# Fitting an antibody to a protein adenylyltransferase

The starting design is an antibody Fv that sits against a largely helical, phenylalanine-rich patch of a protein adenylyltransferase. All structures here, like the effects of all substitutions, are computed rather than measured.

Target: MEDMNKIIKILEEHMEELKKKYHVKELRLFGSFVRGEQRKKSDVDVLVEFEQPIGFFKFLELEEYLSKLLGIRVDLVSKKALKPRIGKHILKEAVRI

Starting design: VH: EVQLQESGAELVRPGTSVKMSCKAAGYTFTKSAMGWVKQRPGHGLEWIGDIFEQTSSINYNEKFKGKATLTADTSSSTAYMQLSSLTSEDSALYYCARDEFEGGIFSVYWGQGTLVTVSA VL: DIVMTQSPASLSASVGETVTITCRASENIGTKLTWYQQKQGKSPQLLVYNANTLAEGVPSRFSGSGSGTQFSLKINSLQPEDFGSYYCQHYYNDPLTFGTGTKLEIK

A model of the two together, with the target as the first chain:
Amino acid sequence: MEDMNKIIKILEEHMEELKKKYHVKELRLFGSFVRGEQRKKSDVDVLVEFEQPIGFFKFLELEEYLSKLLGIRVDLVSKKALKPRIGKHILKEAVRI
Amino acid sequence: EVQLQESGAELVRPGTSVKMSCKAAGYTFTKSAMGWVKQRPGHGLEWIGDIFEQTSSINYNEKFKGKATLTADTSSSTAYMQLSSLTSEDSALYYCARDEFEGGIFSVYWGQGTLVTVSA
Amino acid sequence: DIVMTQSPASLSASVGETVTITCRASENIGTKLTWYQQKQGKSPQLLVYNANTLAEGVPSRFSGSGSGTQFSLKINSLQPEDFGSYYCQHYYNDPLTFGTGTKLEIK
Repeated sequence: MEDMNKIIKILEEHMEELKKKYHVKELRLFGSFVRGEQRKKSDVDVLVEFEQPIGFFKFLELEEYLSKLLGIRVDLVSKKALKPRIGKHILKEAVRI
Repeated sequence: EVQLQESGAELVRPGTSVKMSCKAAGYTFTKSAMGWVKQRPGHGLEWIGDIFEQTSSINYNEKFKGKATLTADTSSSTAYMQLSSLTSEDSALYYCARDEFEGGIFSVYWGQGTLVTVSA
Repeated sequence: DIVMTQSPASLSASVGETVTITCRASENIGTKLTWYQQKQGKSPQLLVYNANTLAEGVPSRFSGSGSGTQFSLKINSLQPEDFGSYYCQHYYNDPLTFGTGTKLEIK
């Protein structure tokens, strides 16, 4: 809970740059961090929605940027990549930034 | 471990279209994009474009806009490239190439190439 | 579009020599550069990414360097299997573009 709140605050503080440089519309946290089940080296699962499509290398750059920003390995997933069945479950648990 | 199989050689007439395929076998589900590259003797390698399904991004080299159309079918792990209004300048070997990033490691897997010959 | 220019276009060298191939970008691309090797009749293979990181399985006699607009691929102690063509490619922005290529012939 405290770790998740710290992550949310950091992301909120940088949202203007994320929107401008990476065309981010919205970020959400999901997975073990949202459930409080994270371990010492757990990735942070981040769901992203973009205002417009971004290419493969820019997507990797964003993932790396987020990892450096948070000091934790980020596993970035695009909302458009979610399958209907599994994606509905993820969206239900996800916490908006 | 990823193997790419491209469709067979094509002999076609000017002004027609051709559609080639690139199927991934042994696929690992990582962050990946499928690109296409043209090679003619004496002209080196030319990047045509790529498709990144996770964001629905399709990027084209401006030189190939209107010439190439990229699509993909994720259920069959197959990418497609259609070339339209064929001319002799389109006679080439066409590779698909899959860029993957997993665990901080970047890998690129190439198909064997599809030879397209445009002749009257 | 970012133009990638390689030098030299071709070179011949003996086994055991050290060779350097250069790649110049028309704009600053940071370190977003790959090197490929293509042996005759074969598909290209990745040698280096991020300017200086060796791809998995690539011998340590290969090294990449540079940033910004000037990049080099160095091959120490040239082996017979190193002949072929070498291409740089940037991945800084779209479109991706390849360098003009360098053909390495072994004497």

Numbering is sequential along each chain. Heavy-chain F52 lies against target G55, F56 and F59, while its CDR-H2 neighbours Q54 and T55 hydrogen-bond to the target's backbone. Heavy-chain F106 and light-chain Y91 meet target F57, and heavy-chain K31 forms salt bridges with target E63 and D75.

## 1. Heavy-chain A33V/F52V

Both residues touch target F56, and F52 also covers target G55 and F59. What happens when both become valine?

Prediction: The mutant is strongly deleterious, with no reliable pose. The extra bulk at position 33 probably cannot replace a broad aromatic face at 52.

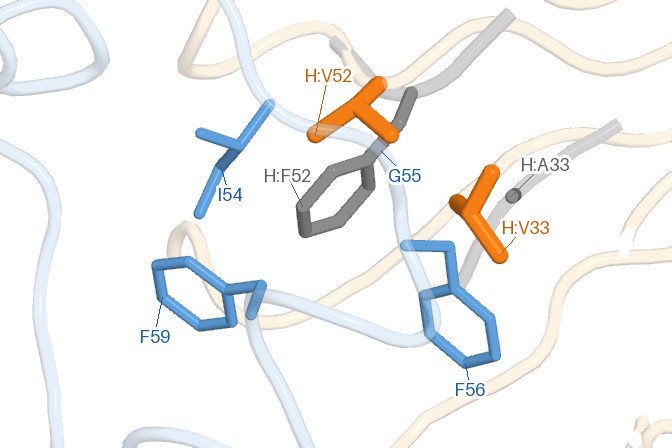
Heavy-chain A33V/F52V near target G55, F56 and F59, with old side chains gray, new ones orange and target residues blue. Throughout, dashed lines are the polar contacts of just the one model drawn; some don't hold up in repeat predictions, and the text doesn't count them.

## 2. Heavy-chain K31I/S56E

Besides forming salt bridges, K31 rests on target F59 and L60, while S56 grazes target P53 and K80. How do isoleucine and glutamate fare?

Prediction: They are highly deleterious, leaving the antibody's placement uncertain. A likely cause is that isoleucine cannot pair with target E63 and D75.

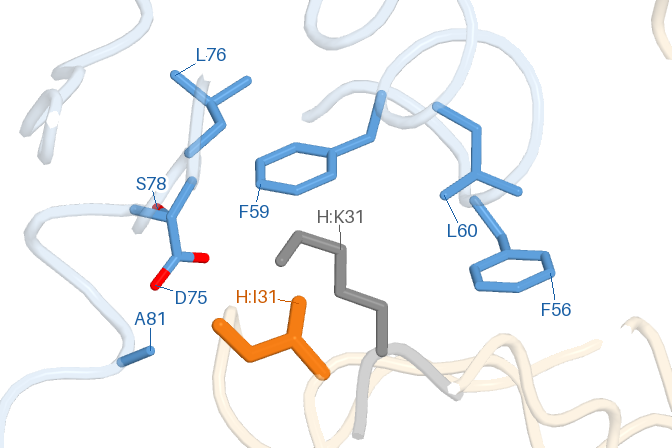
Heavy-chain K31I, overlaid on the earlier pose, near target F59, L60 and D75.

## 3. Heavy-chain A33M/F52H

What if the same two neighbours of target F56 become a flexible methionine and a smaller, polar ring?

Prediction: The effect is severely deleterious, and no dependable complex emerges. Histidine may suit this oily patch poorly, or methionine may crowd it.

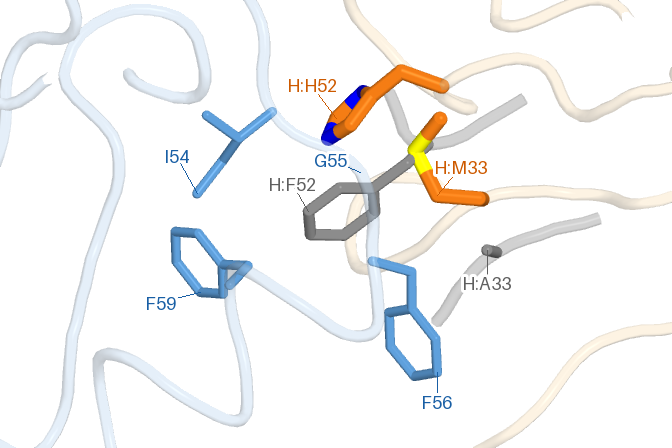
Heavy-chain A33M/F52H, overlaid on the earlier pose, beside target F56 and F59.

## 4. Heavy-chain S57G/light-chain Y91H

Heavy-chain S57 skims target P53, I54 and G55, and light-chain Y91 leans on target F57. What follows from shrinking both?

Prediction: This pair is strongly deleterious, and its contacts cannot be assigned. Histidine may cover target F57 less well, while glycine may loosen CDR-H2.

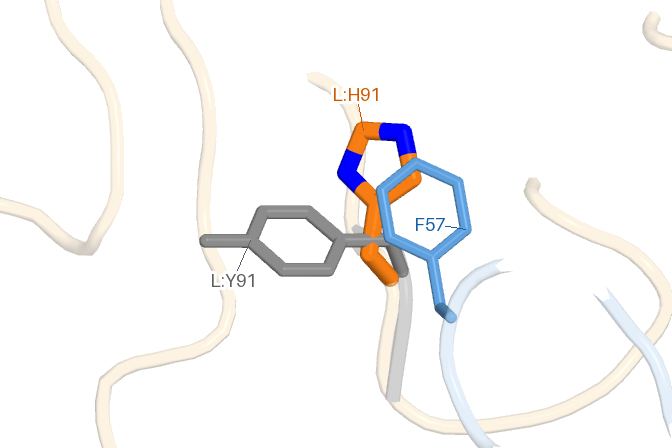
Light-chain Y91H, overlaid on the earlier pose, with target F57.

## 5. Heavy-chain F52W/light-chain L96N

Heavy-chain F52 spans target G55, F56 and F59, whereas light-chain L96 only brushes target F57. How do a larger ring and a polar amide compare?

Prediction: Together they are highly deleterious, giving no trustworthy pose. Tryptophan could be too bulky, and asparagine could be a poor neighbour for target F57.

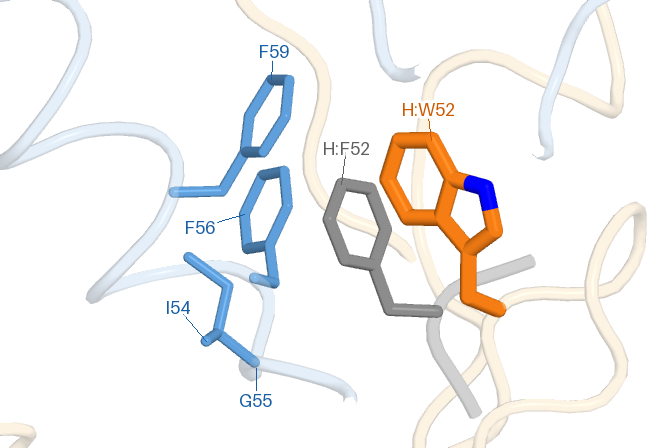
Heavy-chain F52W, overlaid on the earlier pose, near target G55, F56 and F59.

## 6. Heavy-chain F52A/G103D

The ring against target F56 and F59 is removed, and G103, just within reach of target R73, becomes acidic. What is the net effect?

Prediction: It is severely deleterious. The pose is too uncertain to show any pairing with target R73, and lost aromatic packing is a plausible cause.

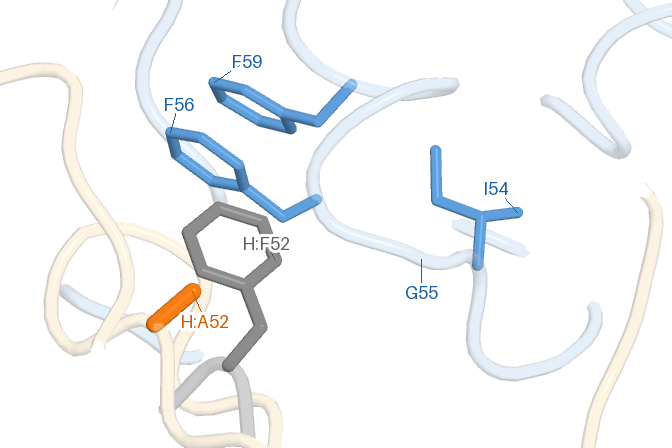
Heavy-chain F52A beside target G55, F56 and F59.

## 7. Heavy-chain F106Y/light-chain Y91F

Both rings press against target F57. Does it matter which one carries a hydroxyl?

Prediction: The exchange is strongly deleterious, and the antibody has no clear placement. No contacts are available to explain so large an effect from so modest a change.

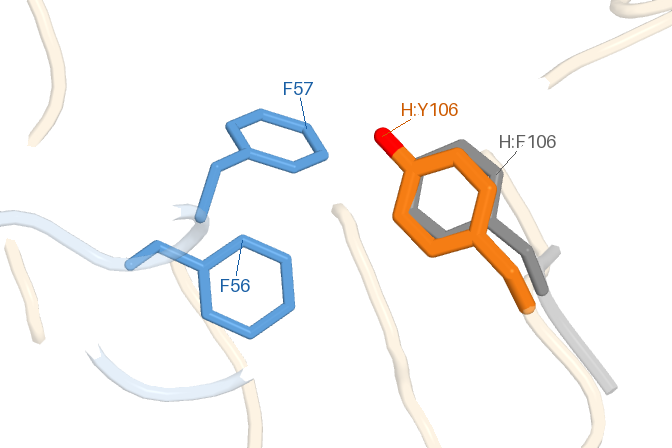
Heavy-chain F106Y, overlaid on the earlier pose, with target F56 and F57.

## 8. Heavy-chain S32F/S56F

S32 makes faint contact with target F56, as S56 does with target P53 and K80. What do two added rings do?

Prediction: They are highly deleterious, leaving the complex unresolved. One or both sites may lack room for phenylalanine.

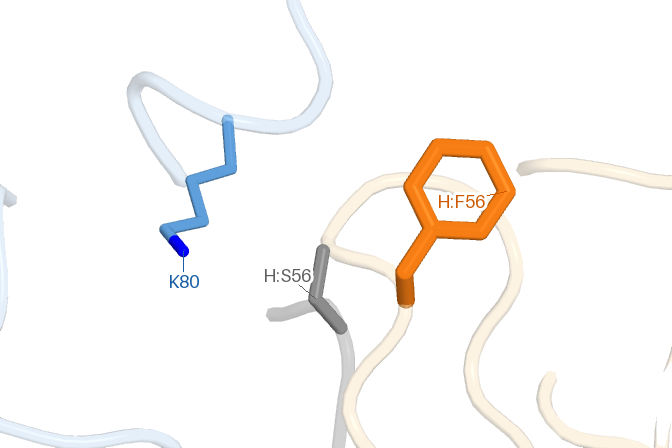
Heavy-chain S56F, overlaid on the earlier pose, near target K80.

## 9. Heavy-chain F52N/G103A

An amide replaces the ring on target F56 and F59, and the glycine near target R73 gains a methyl group. How does this mutant fare?

Prediction: It is strongly deleterious and lacks a reliable pose. Asparagine probably cannot reproduce the ring's nonpolar packing. The starting design remains the best design so far.

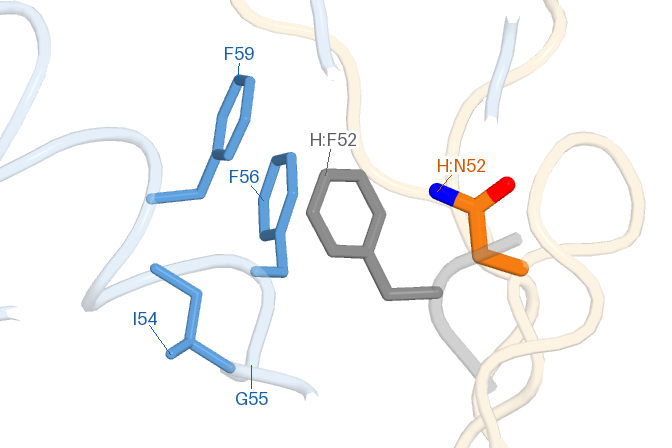
Heavy-chain F52N, overlaid on the earlier pose, beside target F56 and F59.

## 10. Heavy-chain Q54L/D99M

Q54 touches target F59, S78 and A81, hydrogen-bonding to S78 through both backbone and side chain. D99 sits against target F56. What happens when both turn nonpolar?

Prediction: The mutant is beneficial and becomes the best design so far. Heavy-chain L54 gives up the side-chain hydrogen bond but keeps the backbone one, and still meets target F59 and A81. Heavy-chain M99 reaches target F57 as well as F56. Replacing a carboxylate beside these rings plausibly avoids the cost of burying a charge, although either substitution could supply the gain.

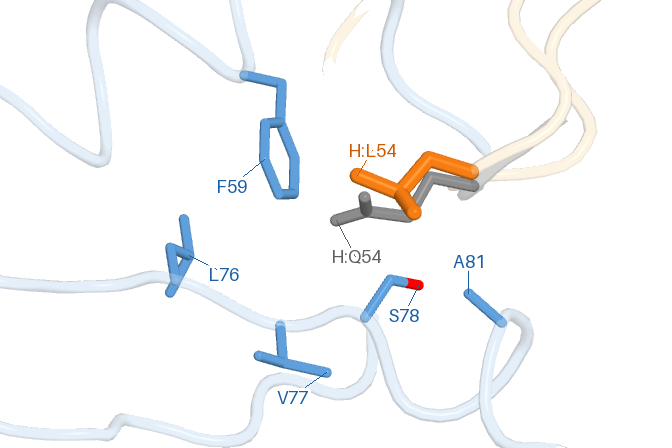
Heavy-chain Q54L among target F59, S78 and A81.

## 11. Heavy-chain S56G/F101R

With Q54L/D99M carried forward, S56 lightly touches target P53 and K80, and F101 rests on target L60. What do glycine and arginine bring?

Prediction: The pair is beneficial and joins the best design so far. Heavy-chain R101 stays against target L60, hydrogen-bonds to its backbone and forms a salt bridge with target E64, while heavy-chain G56 remains marginal. Arginine's hydrocarbon stem and charged tip seem suited to this boundary between oily and acidic surface, though its effect is not isolated.

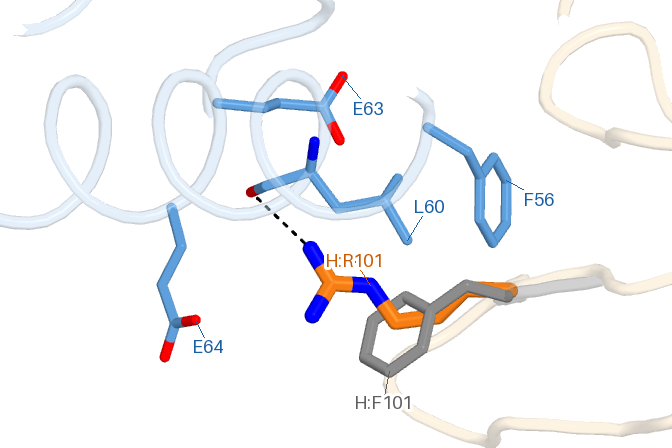
Heavy-chain F101R near target L60, E63 and E64.

## 12. Heavy-chain F52I/T55S

F52 covers target G55, F56 and F59. T55 nestles against target F50, I54 and F59 and hydrogen-bonds to the I54 backbone. How do smaller residues of similar polarity compare?

Prediction: They are deleterious and are not kept. Heavy-chain I52 retains only target F56, and heavy-chain S55 meets target K80 instead of its former partners. Heavy-chain L54 loses target F59 and its bond to target S78. Heavy-chain D50 and S57 gain hydrogen bonds to the target backbone, suggesting a shifted loop whose new contacts do not repay the lost packing.

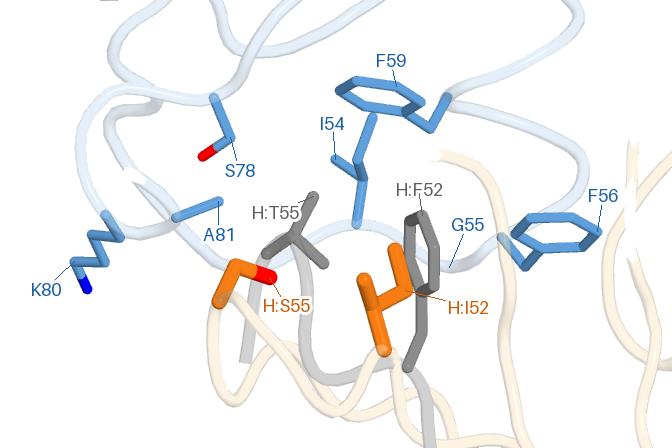
Heavy-chain F52I/T55S with target I54, F56, F59 and K80.

## 13. Heavy-chain F106L/light-chain L96F

In the best design so far, heavy-chain F106 contacts target F56 and F57, and light-chain L96 lies against target F57. What if they trade side chains?

Prediction: The trade is neutral and is not carried forward. Both positions keep their partners, suggesting that either arrangement supplies enough nonpolar surface.

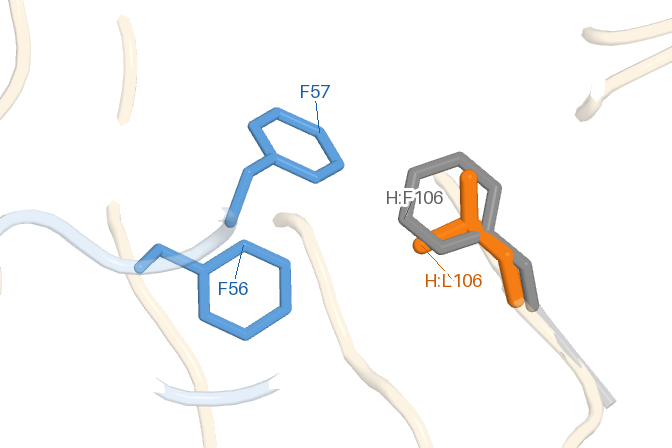
Heavy-chain F106L beside target F56 and F57.

## 14. Heavy-chain S32Y/F106L

S32 grazes target F56, while F106 meets both target F56 and F57. How does leucine at 106 fare alongside tyrosine at 32?

Prediction: The result is neutral, so the best design so far stands. Heavy-chain Y32 still hardly reaches target F56, and heavy-chain L106 keeps only target F57. A ring at 106 appears dispensable. Since a ring is tolerated at 32 here, S56F is the likelier cause in mutant 8, though the backgrounds differ.

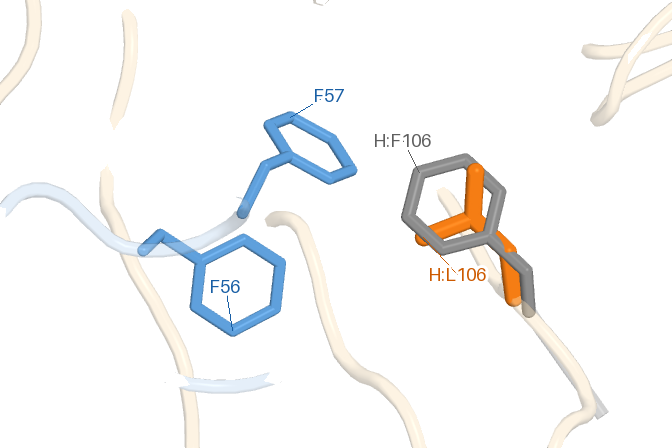
Heavy-chain F106L with target F56 and F57.

## 15. Heavy-chain T55S/G56D

T55 fits against target F50, I54 and F59, and G56 brushes target P53 and K80. What comes of removing a methyl group and adding an acid?

Prediction: The combination is deleterious. Heavy-chain D56 forms a salt bridge with target K80, and heavy-chain R101 gains one with target E63. However, heavy-chain S55 holds only target I54, and heavy-chain L54 and S57 lose their packing against target F59 and P53, respectively. Close nonpolar fit seems to matter more here than added charge pairs.

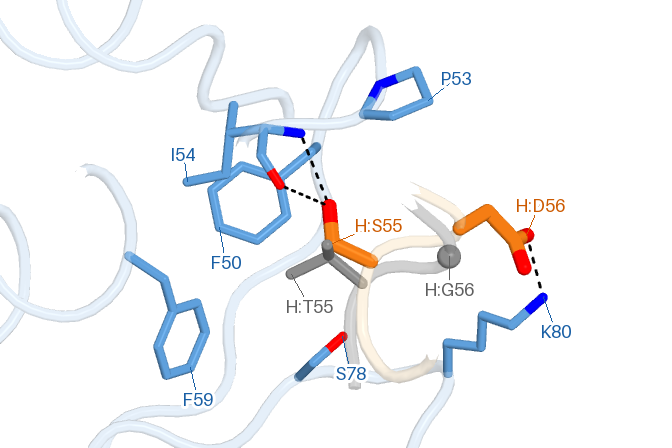
Heavy-chain T55S/G56D near target F50, I54, F59 and K80.

## What this target wants from a binder

The best design overall is mutant 11, carrying heavy-chain Q54L/S56G/D99M/F101R. This set is predicted to be strongly beneficial relative to the start, and its interface is modelled with confidence.

Final design: VH: EVQLQESGAELVRPGTSVKMSCKAAGYTFTKSAMGWVKQRPGHGLEWIGDIFELTGSINYNEKFKGKATLTADTSSSTAYMQLSSLTSEDSALYYCARMEREGGIFSVYWGQGTLVTVSA VL: DIVMTQSPASLSASVGETVTITCRASENIGTKLTWYQQKQGKSPQLLVYNANTLAEGVPSRFSGSGSGTQFSLKINSLQPEDFGSYYCQHYYNDPLTFGTGTKLEIK

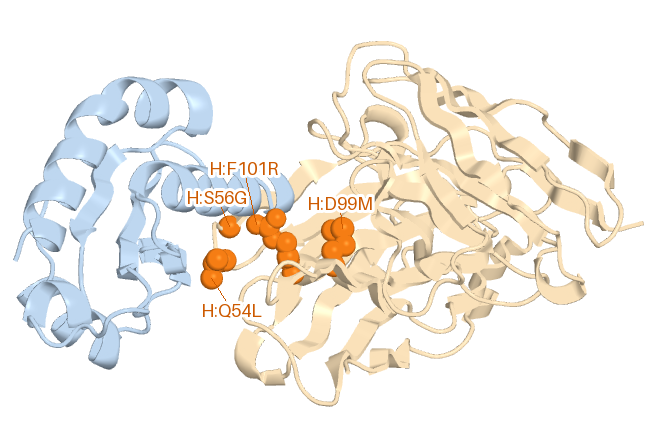
The whole final complex, with the target pale blue, the binder pale orange and side chains that differ from the start as orange spheres.

The predictions favor nonpolar cover for target F56, F57 and F59. In the heavy chain, that means phenylalanine at 52, a small alanine at 33, leucine at 54 together with methionine at 99, and phenylalanine or leucine at 106. Light-chain Y91 and a hydrophobic residue at light-chain 96 complete the cover of target F57. Heavy-chain T55 supplies both packing and a hydrogen bond to the target backbone.

At the acidic rim, the predictions favor long, positive side chains: heavy-chain K31 for target E63 and D75, and heavy-chain R101 for target E64.

They disfavor mutants that replace heavy-chain K31, A33 or F52 or light-chain Y91, trim heavy-chain T55 to serine, or put a bulky or acidic residue at heavy-chain 56. Because every mutant pairs two substitutions, each of these single-position preferences remains an inference.